# Substitutions in a nanobody designed against a Natrialbaceae ester cyclase

The target is an ester cyclase from Natrialbaceae.

Target sequence: MITTPEENKEIVRKFPEEVISEQNIDLIDEIATEDVIDHHDTFGKTQGREALKETTEYLYEAFSGPSATVKDVVAESNRVAIRWSSRGIHEGEFMGFEPTGKAYVIEVTMFARMKDGKIAERWVLSDTLGMLQQFGVIEQPNS

Starting nanobody, numbered sequentially along the chain: DVQLQASGGGSVQAGGSLRLSCVASQNISEFFIVGWYRQVPGSQRERVALIIDDELFYAGSVEGRFTISRDNAKNSIYLQMNNLKPEDSAVYYCRAAGLHQYWGQGTQVTVSS

Backbone model:
Amino acid sequence: MITTPEENKEIVRKFPEEVISEQNIDLIDEIATEDVIDHHDTFGKTQGREALKETTEYLYEAFSGPSATVKDVVAESNRVAIRWSSRGIHEGEFMGFEPTGKAYVIEVTMFARMKDGKIAERWVLSDTLGMLQQFGVIEQPNS
Amino acid sequence: DVQLQASGGGSVQAGGSLRLSCVASQNISEFFIVGWYRQVPGSQRERVALIIDDELFYAGSVEGRFTISRDNAKNSIYLQMNNLKPEDSAVYYCRAAGLHQYWGQGTQVTVSS
């Protein structure tokens, strides 16, 4: 079934607003295709809903009080681009660093290809290096 | 499960050089962070050099003397250590971190004056 660009925006918004902010991991089964391809700057390329759940659950364990606020969403044809701010507290192990108790605020972008009213492929850029710098666990390299 | 095998340690006179290698059993390009740590007995393990999202980070004590690199085709990371000093003596551990965290078993570096 082909969905409209406006319907596609509503589907894609659920990832930051419900999967992240409400920790609704099961919603992934409704909004992503079984063979969803995830290109994530932090986790690399993965395939399948179970892999997407695993990387998402890793973030649930690393951070508490997640809040993702959508800043912009545009769609045309079967493509959606969405930008959101994410905030939370570093209270679990993340990328090999022990929890610092410090807050973060980062901007995340996602570009999604839709198929049959579901996310079939996505490209995510998150500011994970910026998060590590906000936690104080990594210094900027010298120029 | 990922295995990391560190090698290349040994004994060298001050001012000398060593090259450490760490070979991974899986594709190292899948790890957000790879690098080297070192530990002297009785102290905490300290960061030496990391590659994070293709950016290079060095401890101040080794900057300008050590160079980290990786070769994705060989699933390897390297640490070129030049102008070695006695205070560089330690067990050196490679690390890969991403969704999961892994350590190598370490290789001893001993620098005599």

All structures and effects on binding are computational estimates and have not been tested experimentally.

## The CDR1 and CDR3 contacts and the adjoining CDR2

In trial 1, the predicted effect of L50→V + A97→D + G98→Y is a large reduction in target engagement relative to the starting design. Originally, binder L50 has no steady contact, A97 grazes target M95 and G96, and the G98 backbone hydrogen-bonds to target Y58. The variant has no reliable pose. A charge beside methionine or a ring replacing glycine could be responsible, but the effects are not separable.

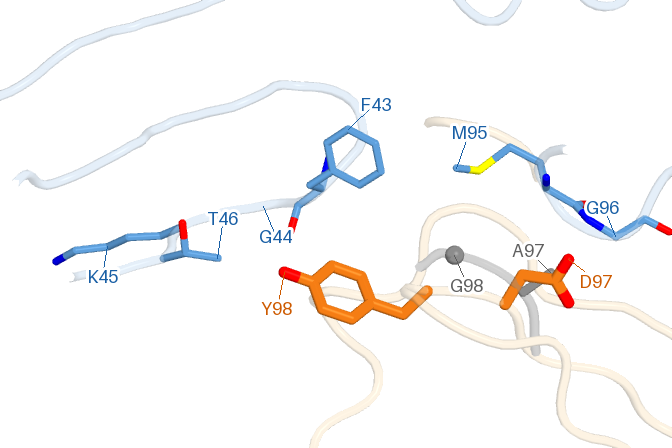
A97→D + G98→Y is overlaid on the earlier pose near target F43, M95 and G96, with old side chains gray, new ones orange and target residues blue. These views use one predicted model apiece and draw its polar contacts as dashes; the text follows the consensus of the predictions, so the two can differ.

If F32→D is introduced (trial 2), binding is predicted to weaken greatly. Binder F32 in CDR1 rests against target T42, M95 and T128, whereas the variant cannot be placed with confidence. This largely nonpolar site probably compensates poorly for stripping water from a small, charged side chain.

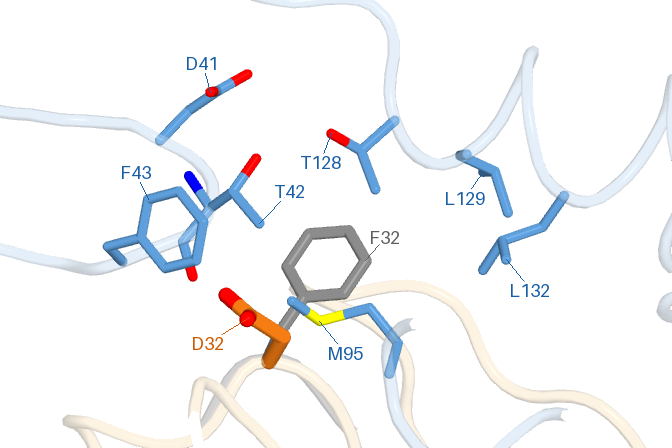
F32→D is overlaid on the earlier pose near target T42, M95 and T128.

Introducing F32→T + F57→L (trial 3) sharply decreases predicted affinity and leaves the pose uncertain. Two binder rings are removed: F32 from the same site, and F57 in CDR2 from target L129, I138 and E139. Either smaller replacement might cover too little surface.

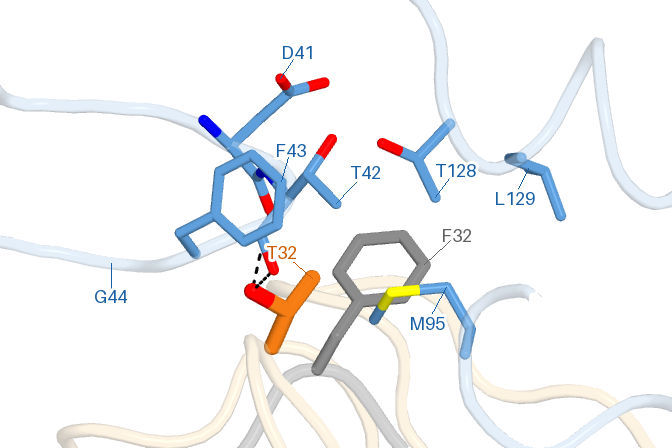
F32→T is shown with target T42, M95, T128 and L129.

For the F32→Y + A97→I variant (trial 4), predicted affinity declines steeply, with no dependable pose. Tyrosine retains the ring that meets target T42, M95 and T128 but adds a hydroxyl. Isoleucine adds branched bulk where binder A97 only brushes target M95 and G96. Either addition could be hard to accommodate.

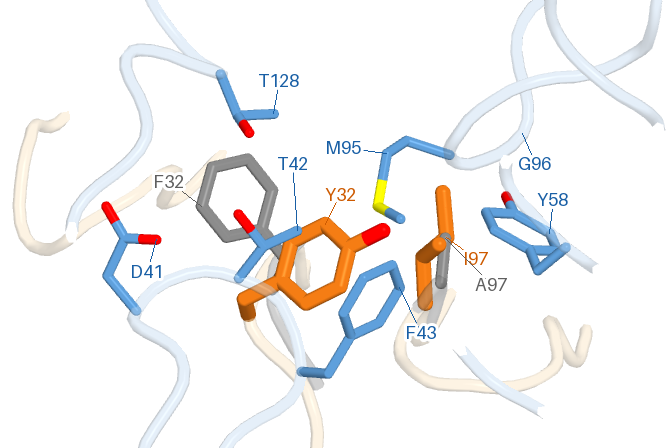
F32→Y + A97→I is overlaid on the earlier pose near target T42, M95, G96 and T128.

In trial 5, I52→D + L99→F greatly reduces modeled target engagement, and no convincing complex emerges. Binder I52 in CDR2 normally lies against target L129, L132 and I138, an aliphatic patch ill suited to a carboxylate. Binder L99 in CDR3 fits against target F43, E54, T55 and Y58, where a rigid ring may also be unfavorable.

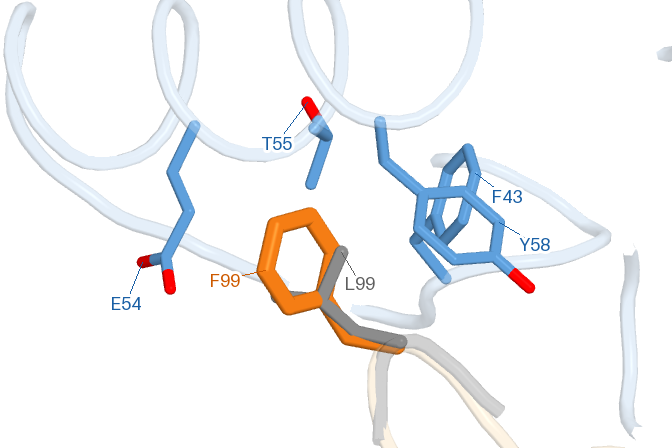
L99→F is overlaid on the earlier pose near target F43, E54, T55 and Y58.

If F57→M is introduced (trial 6), binding is expected to weaken markedly. The binder ring contacts target L129, I138 and E139, but the methionine variant has no trustworthy pose. Because methionine is also nonpolar, this single substitution suggests that the flat, rigid shape of phenylalanine matters.

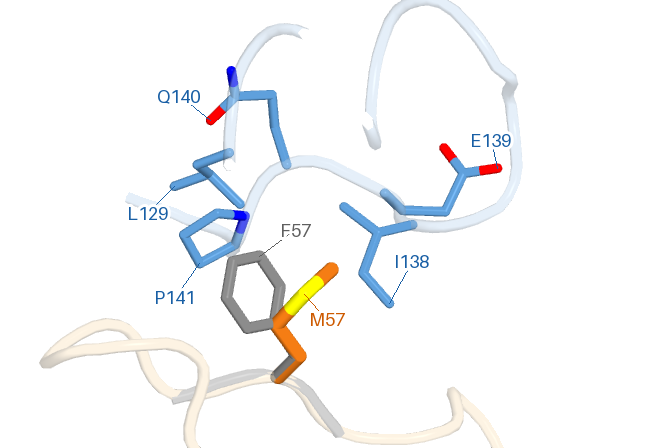
F57→M is overlaid on the earlier pose near target L129, I138 and E139.

Introducing I33→S (trial 7) substantially decreases predicted affinity, again without a secure pose. Binder I33 in CDR1 contacts the target loop residues M95 and F97. Serine is probably too short and polar to cover these hydrophobic side chains.

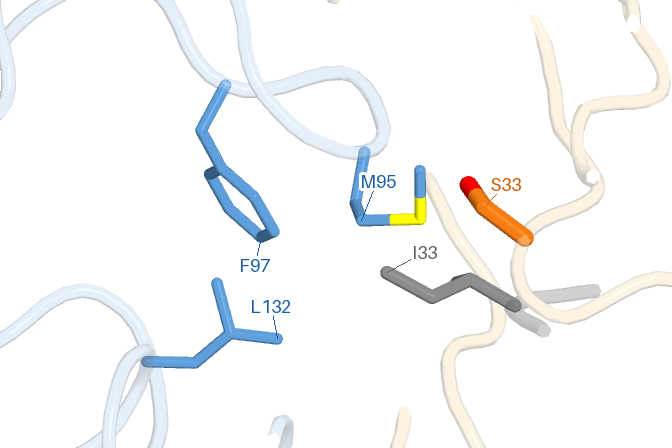
I33→S is shown with target M95, F97 and L132.

For the F32→Y + L99→M variant (trial 8), predicted affinity improves, and this design becomes the current lead. Binder Y32 preserves the packing against target T42, M95 and T128 and adds a hydrogen bond to the backbone of target L129. Binder M99 keeps the contacts of leucine with target F43, E54, T55 and Y58, while binder Q101 loses its hydrogen bond to target Y58.

The new backbone bond and the flexibility of methionine are both plausible contributors, and neither substitution is tested alone. That tyrosine is tolerated here points to A97→I as the likelier liability in trial 4.

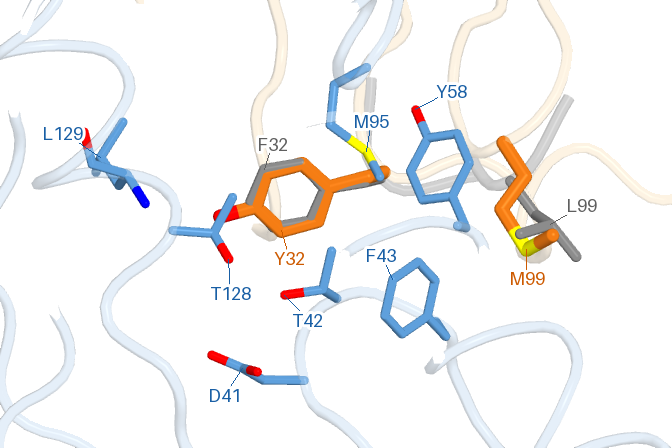
F32→Y + L99→M is shown with target T42, F43, Y58, M95, T128 and L129.

## CDR3 and the edges of the interface

In trial 9, the computed effect of Y58→K + R95→K + G98→I is a large reduction in engagement relative to the current lead. Binder position 58 in CDR2 only skims target E139 as either residue. Binder R95 packs against target G96 and hydrogen-bonds to its backbone, whereas K95 makes only glancing contact with target M95, G96 and F97.

Binder I98 gains packing against target T42 and F43, and the backbone hydrogen bond to target Y58 passes from binder position 98 to M99. This suggests a shifted CDR3 whose new contacts do not offset the losses, although no single substitution can be blamed.

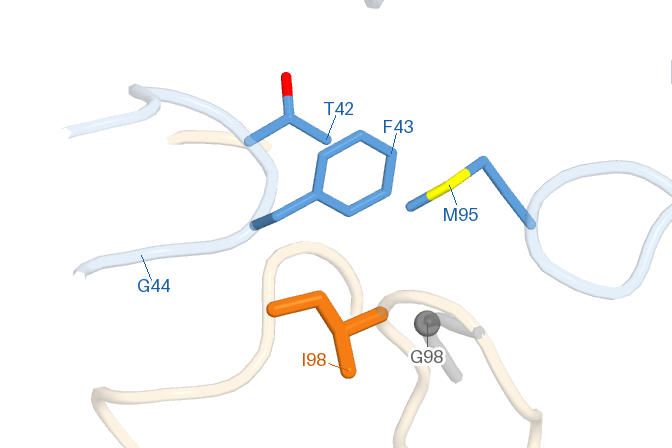
G98→I is shown with target T42, F43, G44 and M95.

If M99→F + Q101→L is introduced (trial 10), binding is predicted to weaken severely, and the pose becomes unreliable. In the current lead, binder Q101 hydrogen-bonds to target E93 and rests on target G96, and leucine cannot supply that bond. Phenylalanine may also fit less well than binder M99 against target F43, E54, T55 and Y58, consistent with trial 5.

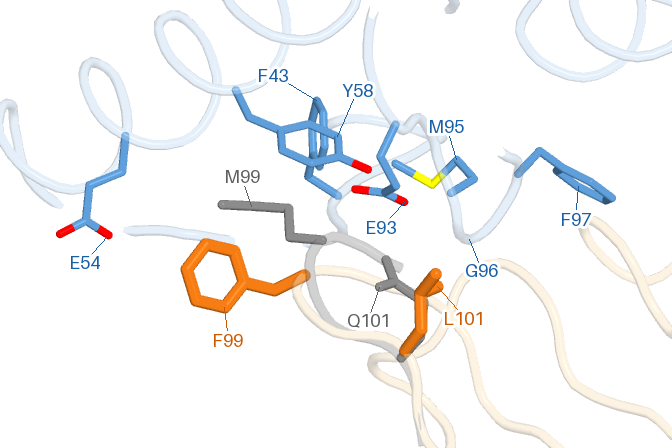
M99→F + Q101→L is overlaid on the earlier pose near target F43, E54, Y58, E93 and G96.

Introducing Y32→S + L50→Y + Y58→N (trial 11) greatly decreases modeled affinity, leaving no credible pose. Binder L50 and Y58 are marginal contacts of target I138 and E139, respectively. Serine at binder position 32 removes the ring that packs on target T42, M95 and T128, and is probably too short to reach the target L129 backbone. That loss is a likely cause, given trial 2, but the other substitutions may contribute.

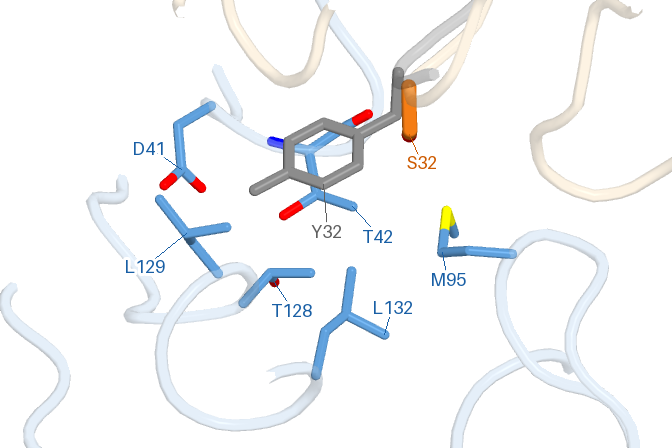
Y32→S is overlaid on the earlier pose near target T42, M95, T128 and L129.

For the L50→P + F57→G + G98→E variant (trial 12), predicted affinity falls sharply and the binding mode is unresolved. Glycine removes the ring of binder F57, which in the current lead contacts target L129 and P141. Proline could distort the strand at binder L50, on the fringe of target I138. Glutamate adds bulk and charge where the binder G98 backbone bonds to target Y58.

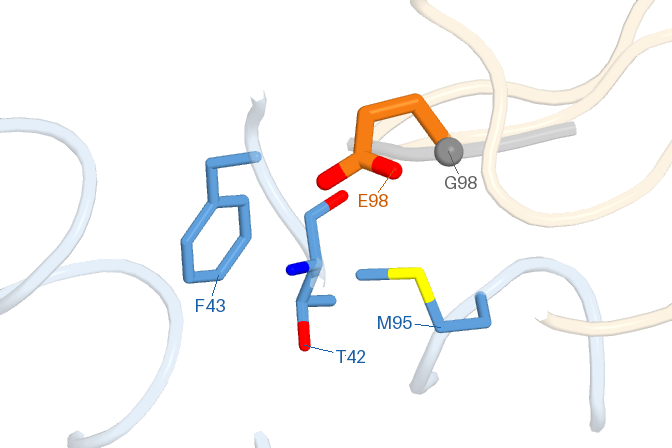
G98→E is overlaid on the earlier pose near target T42, F43 and M95.

## CDR2 and its neighboring loops

In trial 13, F57→S + Q101→L strongly reduces predicted target engagement, with no well-defined pose. Serine cannot replace the nonpolar surface that binder F57 presents to target L129 and P141. Leucine again removes the amide through which binder Q101 bonds to target E93. Either loss could explain the result.

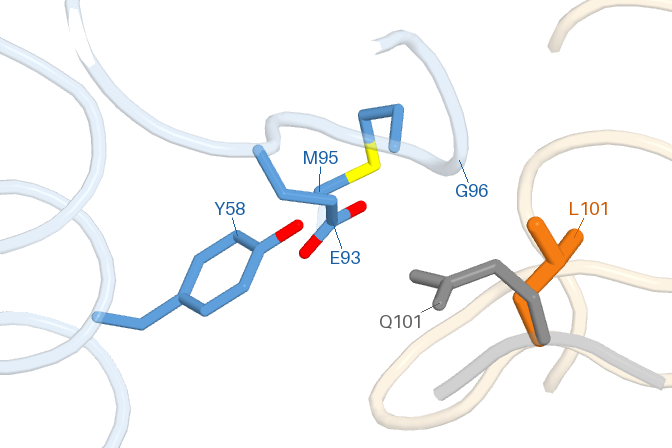
Q101→L is overlaid on the earlier pose near target E93, M95 and G96.

If F57→M + R95→N is introduced (trial 14), binding is expected to weaken greatly, and the variant cannot be positioned reliably. The binder loses its ring against target L129 and P141, and asparagine may be too short to reach the target G96 backbone as arginine does. F57→M alone is highly unfavorable in trial 6, so the role of R95→N remains unknown.

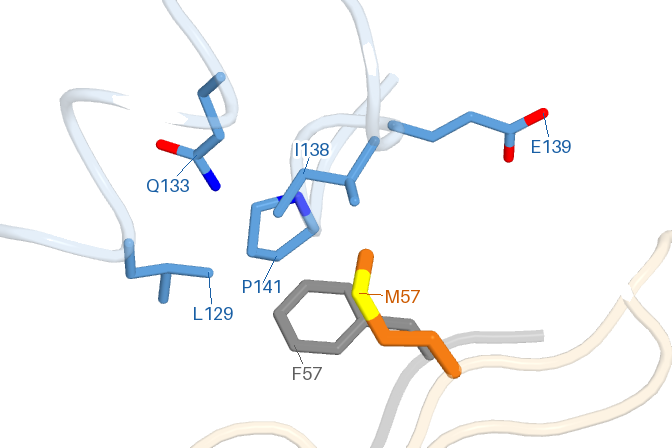
F57→M is shown with target L129, I138, E139 and P141.

Introducing I52→V (trial 15) increases predicted affinity, and the variant becomes the current lead, retaining Y32 and M99. Binder I52 contacts target L129, L132 and I138, whereas V52 packs only against L129. Binder R95 also loses its packing on target G96. These contacts do not explain the gain, although a smaller, still nonpolar side chain might let the surrounding residues settle more comfortably.

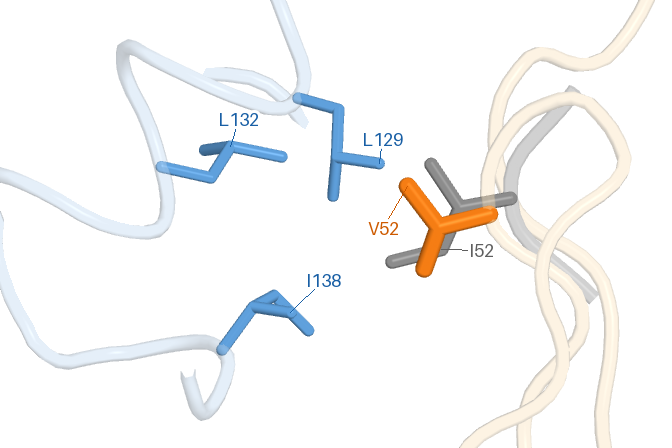
I52→V is shown with target L129, L132 and I138.

For the E30→R + D53→G + D54→G variant (trial 16), predicted affinity improves greatly, and all three substitutions are kept. Binder E30 in CDR1 grazes target F43, and R30 grazes both T42 and F43. Binder positions 53 and 54 in CDR2 have no steady contact before or after, while binder M99 regains packing against target E54.

Such small contact changes hardly account for the size of the gain. The substitutions remove three negative charges and add a positive one, which may reduce repulsion from this acidic target. The glycines could also relax the CDR2 turn. Neither explanation is tested separately.

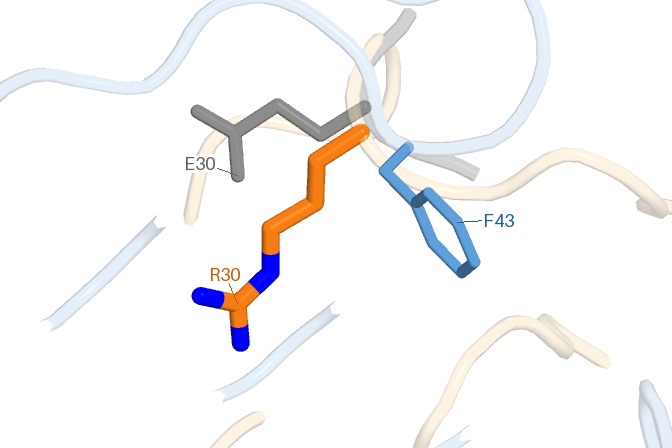
E30→R is shown with target F43.

## The resulting interface

The best design overall is that of trial 16, which carries E30→R + F32→Y + I52→V + D53→G + D54→G + L99→M. It has a confidently modeled interface and is predicted to bind far better than the starting nanobody.

Final sequence: DVQLQASGGGSVQAGGSLRLSCVASQNISRFYIVGWYRQVPGSQRERVALIVGGELFYAGSVEGRFTISRDNAKNSIYLQMNNLKPEDSAVYYCRAAGMHQYWGQGTQVTVSS

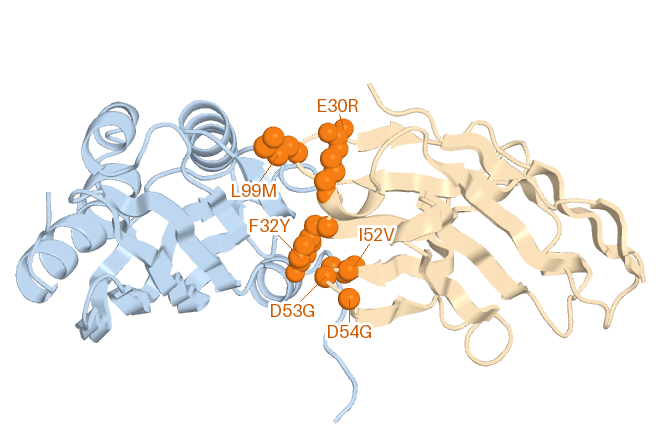
The final complex is shown with the target pale blue, the binder pale orange and side chains that differ from the start as orange spheres.

The predictions favor a nonpolar contact surface with aromatic rings at binder positions 32 and 57. Y32 covers target T42, M95, T128 and L132 and hydrogen-bonds to the L129 backbone, while F57 covers target L129, I138 and E139. Aliphatic binder side chains complete the packing: I33 against target F97, a compact V52 against target L129 and I138, and a flexible M99 against target F43, E54, T55 and Y58.

Polar contacts flank this surface. The binder G98 backbone bonds to target Y58, and binder Q101 bonds to target E93 while resting on G96. Framework residue R47 of the binder, which is never varied, bonds to the target V137 backbone and forms a salt bridge with E139. Binder E55 also packs against target L129. At the periphery, the predictions favor R30, G53 and G54 as a group over the original acidic residues.

The clearest changes to avoid, each unfavorable on its own in the models, are aspartate at binder position 32, serine at 33 and methionine at 57. Larger residues at 97 or 98, phenylalanine at 99, aspartate at 52, leucine at 101 and replacements of R95 appear only in unfavorable combinations, so the predictions argue against them less firmly.